# Designing a nanobody against UPF0248 protein A7316_03630

The target is UPF0248 protein A7316_03630 from unclassified Candidatus Altiarchaeales, possibly a single domain of it: MGKIDFEKEVMEKDALNRIMWDPKLNPDDFEICYADRSELKRVNFSDIRVDGDFMVMGDKIIPVHRIRKIIRKGRVVWDKRRV

The starting nanobody, numbered sequentially along the chain: QVQLQESGGGLVQPGGSLRLSCTASESISSFKIMGWYRQISGKERELVARIRIKFPVTDYSDSVKGRFTITRDNTKNTVYLQMNSLKRGDTAVYYCNAHLNIRGRNLDIWGQGTQVTVSS

Here is the predicted structure of the unmutated complex.
Amino acid sequence: MGKIDFEKEVMEKDALNRIMWDPKLNPDDFEICYADRSELKRVNFSDIRVDGDFMVMGDKIIPVHRIRKIIRKGRVVWDKRRV
Amino acid sequence: QVQLQESGGGLVQPGGSLRLSCTASESISSFKIMGWYRQISGKERELVARIRIKFPVTDYSDSVKGRFTITRDNTKNTVYLQMNSLKRGDTAVYYCNAHLNIRGRNLDIWGQGTQVTVSS
Repeated sequence: MGKIDFEKEVMEKDALNRIMWDPKLNPDDFEICYADRSELKRVNFSDIRVDGDFMVMGDKIIPVHRIRKIIRKGRVVWDKRRV
Repeated sequence: QVQLQESGGGLVQPGGSLRLSCTASESISSFKIMGWYRQISGKERELVARIRIKFPVTDYSDSVKGRFTITRDNTKNTVYLQMNSLKRGDTAVYYCNAHLNIRGRNLDIWGQGTQVTVSS
């Protein structure tokens, strides 16, 4: 069981910033689950660019508040519902 | 064994400029993060600026935003810290730091530090 736990990161942006800047983390290990209309979709963190309150993925722009879960190596490390 | 060599520190008047260099003993193209930290006398080491190598985004402490710029040159295995509009409060030992993964192990490597003194 890894010690990676995003308990202190309440907001989506805080969790994304930790993935980007926590030196013990590899961004390539993470996937972001977000709501897109009526679907939950999944994207590798390495395929997004965070721009203010938005994630940019190719030609899609998704508000970060749409994030529902963040997954590291197959395990949920952040979940919007736990707050 | 990866080593970091800082250079460019020295004595400068308020309002002046310095450029710090940090050269790694290996290619930095696979490094995760490189950055500059400083230790002001009597205080804990603090972040100044950092750069994600593969995602070339930068981050700065509030105290240096707009005055300092971190850049990288992968061909020289070097990161730079351009320090403009220096203030007495910038006096510190500046340390280069690198985070990298070698064969699954996360390594946290520090340089020896270079003194920057801002004094009139």

All structures and binding outcomes here are computational predictions, and none has been measured.

## The nanobody's CDR loops

What happens when the nanobody receives I33->A in CDR1? The variant is a poorer predicted binder than the starting design, which remains the running best. Alanine removes most of a branched hydrophobic side chain. Neither design has a reliable placement on the target, so the loss cannot be traced to a particular contact.

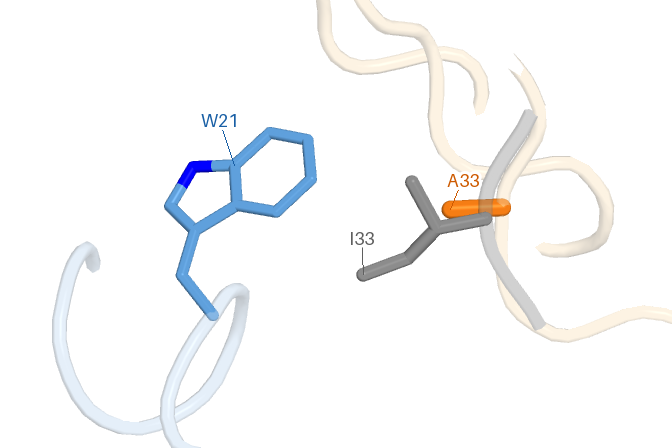
I33->A near target W21, with the old side chain gray, the new one orange and target residues blue. Throughout, dashed lines are the polar contacts of just the one model drawn; the discussion ignores those that don't recur across predictions.

How does D59->W in CDR2 compare with the start? It is predicted to bind worse and is dropped. A small acidic side chain gives way to a bulky aromatic one, but the binding position is uncertain both before and after, leaving no contacts to explain the result.

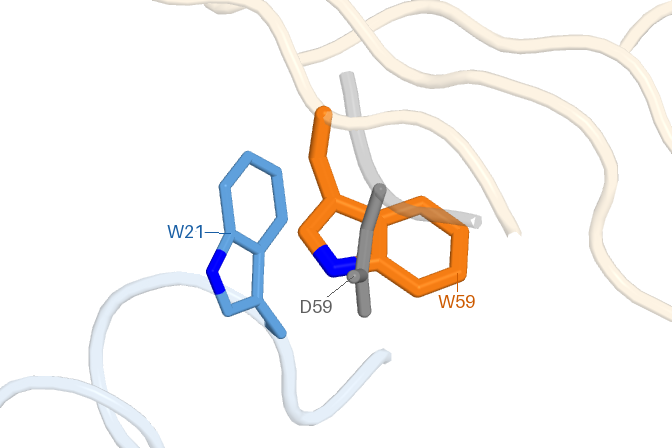
D59->W shown with target W21.

What does R50->F, also in CDR2, do? This edit is predicted to weaken binding. It exchanges a flexible, positively charged side chain for a rigid hydrophobic ring. Again neither model settles on the target, so the cause is unclear and the start remains the running best.

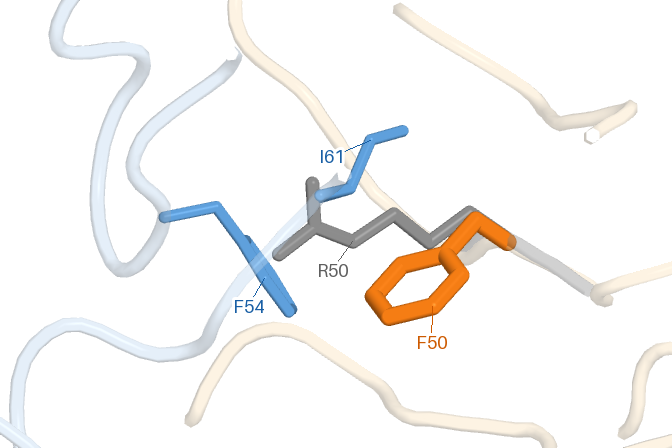
R50->F shown with the target's F54 and I61.

What comes of N106->L in CDR3? The modelled interface improves greatly. With asparagine the nanobody has no dependable placement, whereas with leucine it takes up a defined position, with L106 against target P23. A proline ring offers a nonpolar surface, which plausibly suits leucine better than a polar amide. The edit is carried forward in the new running best.

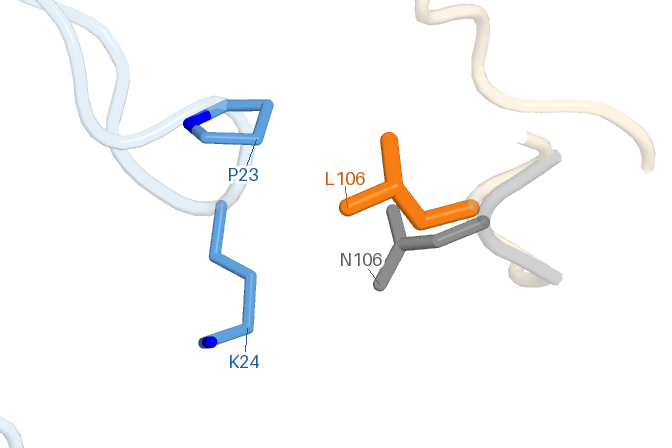
N106->L shown with target P23 and K24.

## The surface around target W21 and P27

How does the running best respond to I33->A + F55->R, in CDR1 and CDR2? It becomes a much poorer predicted binder. Before the edits, I33 rests against target W21 and P23, and F55 lies against target P27, F45 and S46. Afterwards the complex has no reliable arrangement. Shrinking one hydrophobic side chain and putting a charge on another could both be costly, and this round cannot separate them. Neither is kept.

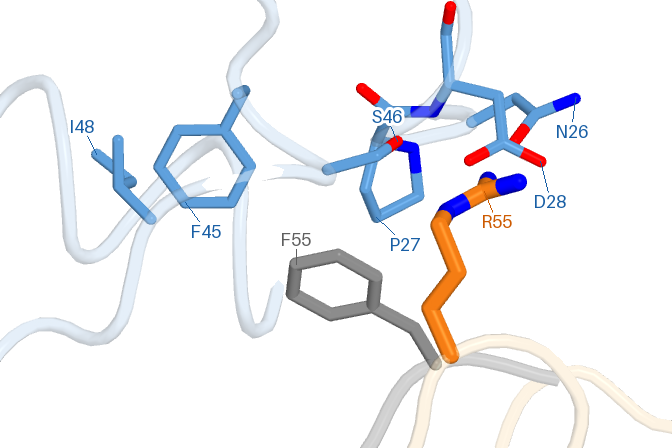
F55->R shown with target N26, P27, D28, F45, S46 and I48.

What is the effect of R50->M + D59->V, both in CDR2? The pair is predicted to weaken binding and is set aside. In the running best, R50 and D59 both touch target W21, while the variant cannot be placed with confidence. Both replacements are hydrophobic, so greasier neighbors do not automatically suit this tryptophan, although either edit could be responsible.

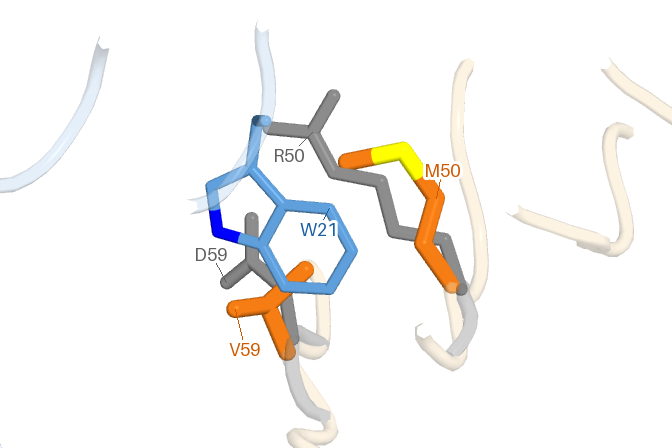
R50->M + D59->V shown with target W21.

How does R50->I + F55->R fare? The modelled interface deteriorates sharply, and the running best stands. The edits replace the arginine beside target W21 and the ring against target P27, F45 and S46, and the nanobody loses its defined position. Both rounds containing F55->R show large predicted losses, which casts suspicion on it, but it is never tried alone.

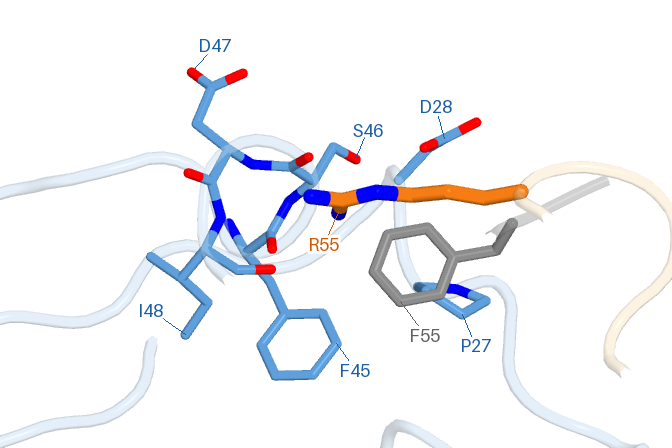
F55->R shown with target P27, D28, F45, S46, D47 and I48.

What follows from I51->T + R52->Y in CDR2? This variant is predicted to bind far worse and is discarded. I51 only grazes target W21. R52 does much more, hydrogen bonding to the backbone of target M20, D22 and L25 while lying against W21 and P27. No dependable binding position remains after the edits. Tyrosine cannot reproduce arginine's spread of hydrogen bond donors, making it the likelier cause, though threonine may also disturb the loop.

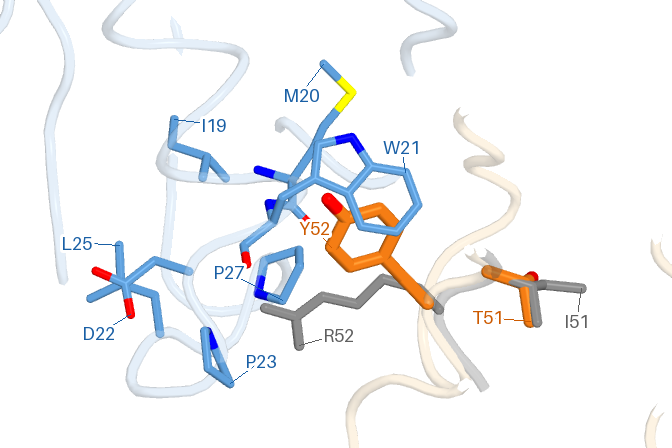
I51->T + R52->Y shown with target I19, M20, W21, D22, P23, L25 and P27.

## CDR2 and the contacts near target P23

What does P56->D in CDR2 change? The result is a better predicted binder and becomes the running best. Neither proline nor aspartate makes a consistent contact with the target here, but the neighbors shift. Nanobody K54 gains a salt bridge to target D28, and R52 now leans on target M20. In exchange, R52 loses its hydrogen bond to the target D22 backbone, F55 leaves target F45, and V57 leaves target W21. Removing proline's backbone constraint may let the loop settle into a more favorable shape.

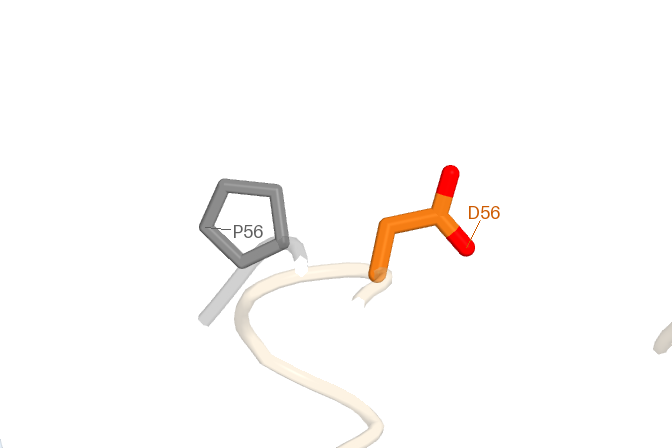
P56->D, with no target residue close enough to be drawn.

How does R52->N compare with this running best? It is predicted to bind much worse and is not kept. Asparagine retains the hydrogen bond to the target M20 backbone and contact with M20 and W21, but it loses arginine's bond to the L25 backbone and its contact with P27. Elsewhere, F55 returns to target F45 and V57 to W21, while I33 and L106 both come off target P23. The shorter side chain appears unable to span the site, allowing the whole nanobody to shift.

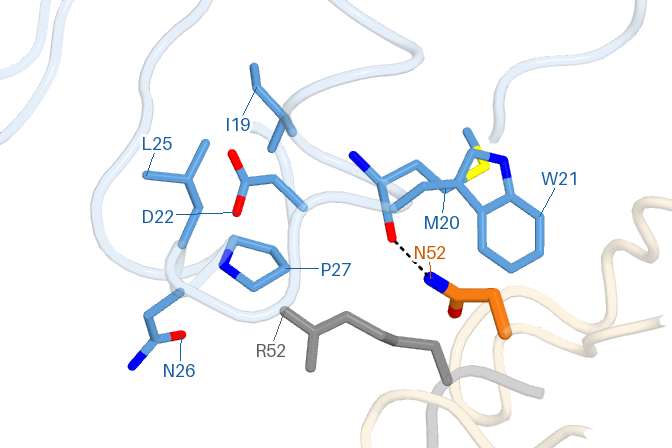
R52->N shown with target I19, M20, W21, D22, L25, N26 and P27.

What happens with I33->V + H99->F, in CDR1 and CDR3? The modelled interface deteriorates greatly, so the pair is dropped. Isoleucine reaches both W21 and P23 on the target, whereas valine, one carbon smaller, reaches only W21. Phenylalanine at 99 touches P23 as histidine does, and V57 regains contact with W21. The lost reach at 33 is a possible cause, but this round alone cannot establish it.

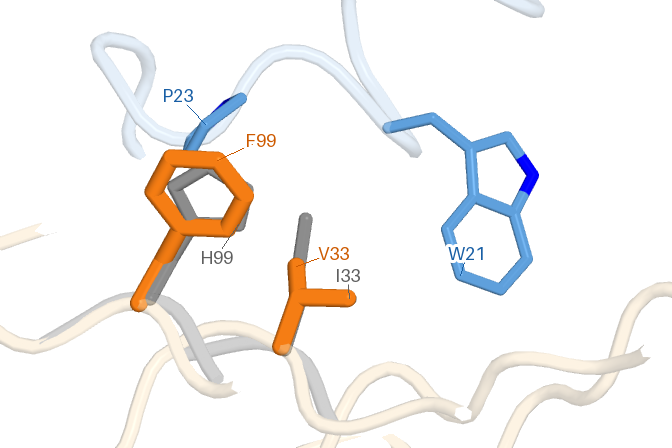
I33->V + H99->F shown with target W21 and P23.

What does H99->F do by itself? Predicted binding is essentially unchanged, and the running best keeps histidine. Either ring sits against target P23, suggesting that a flat surface matters more here than histidine's polarity. This also points to I33->V as the source of the previous loss, alone or through its combination with F99.

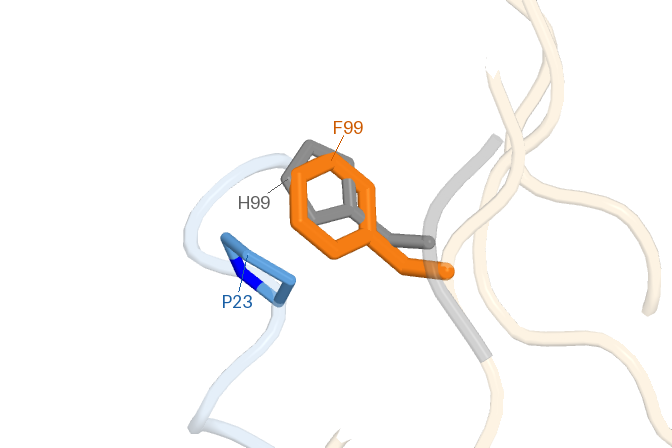
H99->F shown with target P23.

## Target D28, W21 and their neighbors

What is the outcome of K54->W in the nanobody's CDR2? The edit is predicted to weaken binding severely and is discarded. Lysine forms a salt bridge with target D28, and with tryptophan the complex is no longer reliably defined. A neutral ring cannot pair with the carboxylate as lysine does, and its bulk may add to the problem.

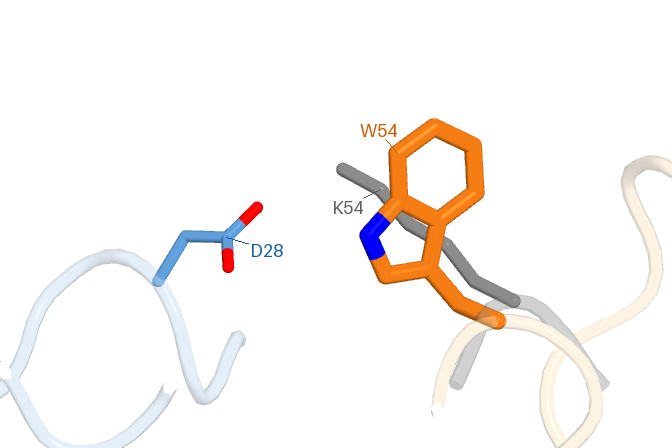
K54->W shown with target D28.

How does the design fare with D59->F + L106->V, in CDR2 and CDR3? It is a far poorer predicted binder, leaving the running best in place. D59 touches target W21, and L106 by now covers both P23 and K24 on the target. The variant has no settled placement. Valine may be too short and phenylalanine too large or nonpolar, but their effects cannot be told apart.

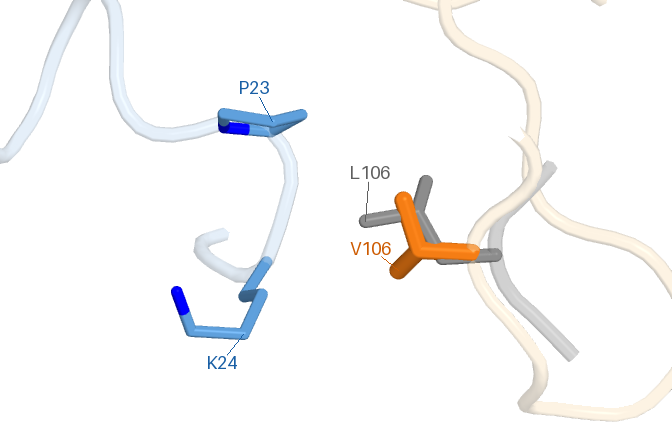
L106->V shown with target P23 and K24.

What does R52->P do? The modelled interface deteriorates drastically, and arginine stays. Proline has no donors to replace the hydrogen bonds to the backbone of target M20 and L25, nor the length to lie along M20, W21 and P27. It also constrains the loop, and the model no longer finds a trustworthy position. Together with the tyrosine and asparagine variants, this suggests that the site needs both arginine's reach and its donors.

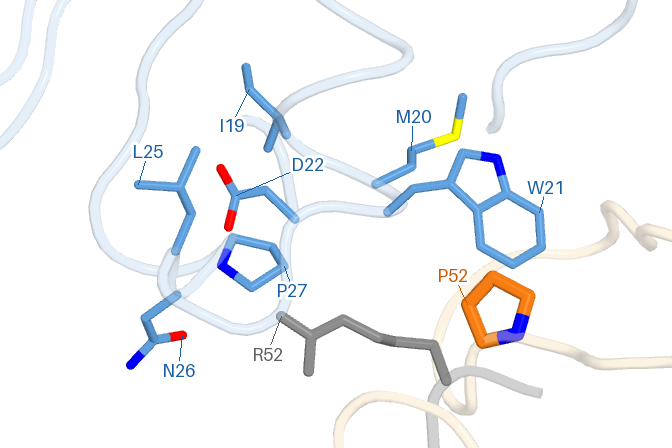
R52->P shown with target I19, M20, W21, D22, L25, N26 and P27.

What comes of D59->L? The variant is predicted to bind far worse and is dropped. Aspartate sits against target W21, and although leucine has a similar shape, the defined complex is lost. Every variant with a hydrophobic residue at 59 is a poorer predicted binder, including tryptophan and leucine as single edits. Aspartate's charge or polarity therefore seems to matter, though its contact with W21 does not explain why.

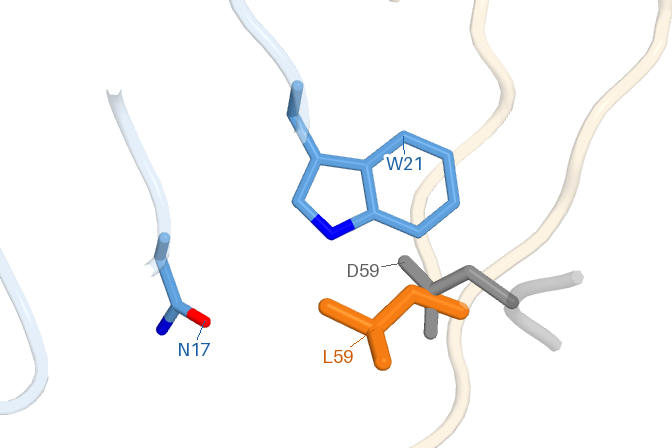
D59->L shown with target N17 and W21.

How does F55->Y + R103->S, in CDR2 and CDR3, compare? The pair is predicted to strengthen binding, and both edits enter the running best. F55 lies against target P27 and D28. Tyrosine keeps those contacts and adds hydrogen bonds to target N26 and D28, as suits a hydroxyl-bearing ring beside polar residues. Position 103 has no lasting target contact as either arginine or serine. The new bonds make tyrosine the more plausible contributor, but neither edit is tested separately.

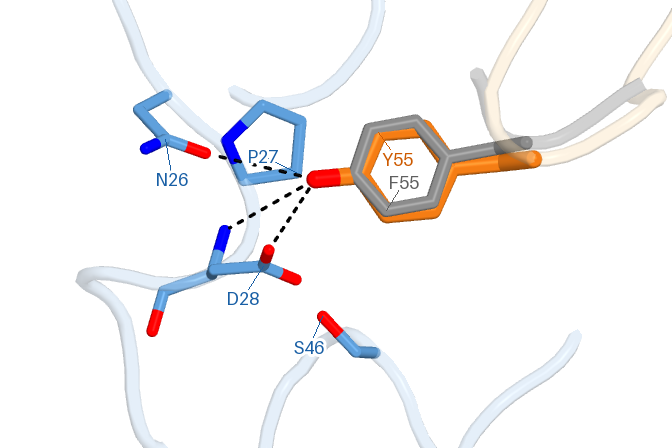
F55->Y shown with target N26, P27, D28 and S46.

What is the effect of I102->L in CDR3? The modelled interface is about the same, so the running best retains isoleucine. Neither side chain stays in contact with the target, and a swap between similar hydrophobic residues in such a position would be expected to matter little.

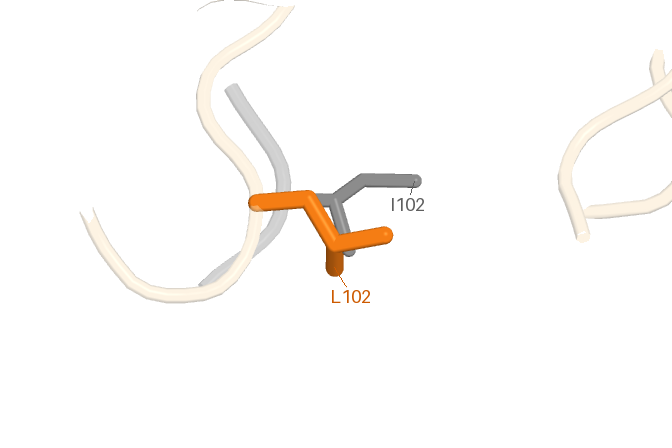
I102->L, with no target residue near enough to be drawn.

## What the target wants from a binder

The overall best design carries F55->Y + P56->D + R103->S + N106->L. It is a far better predicted binder than the start, although confidence in its modelled interface is only moderate.

Its sequence is: QVQLQESGGGLVQPGGSLRLSCTASESISSFKIMGWYRQISGKERELVARIRIKYDVTDYSDSVKGRFTITRDNTKNTVYLQMNSLKRGDTAVYYCNAHLNISGRLLDIWGQGTQVTVSS

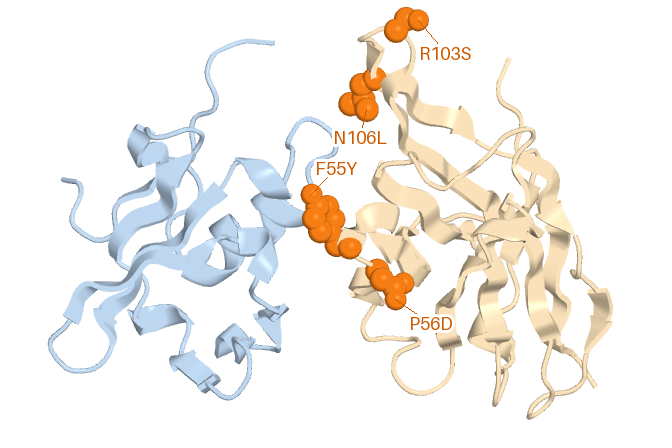
The whole final complex, with the target pale blue, the nanobody pale orange and side chains that differ from the start as orange spheres.

The predictions favor a binder that covers the target's stretch from M20 to D28. Around target W21 and P23, they favor nonpolar side chains with enough reach: nanobody I33 spanning both, L106 against P23 and K24, and a ring at 99, where histidine and phenylalanine serve about equally. Nanobody K32 adds a hydrogen bond to the P23 backbone and V57 touches target M20, though neither position is varied.

In CDR2, the predictions favor arginine at 52 to hydrogen bond to the backbone of target M20 and L25, and lysine at 54 to pair with target D28. An aromatic ring at 55 suits target P27, with tyrosine also able to bond to N26 and D28. Aspartate is preferred over proline at 56, apparently through its effect on the loop, and the charged R50 and D59 are best left beside target W21.

The changes to avoid, on these predictions, are replacing R52, putting a bulky neutral residue at 54, shortening I33, and making 50 or 59 hydrophobic. Arginine at 55 and valine at 106 are also suspect, although each is seen only alongside another edit.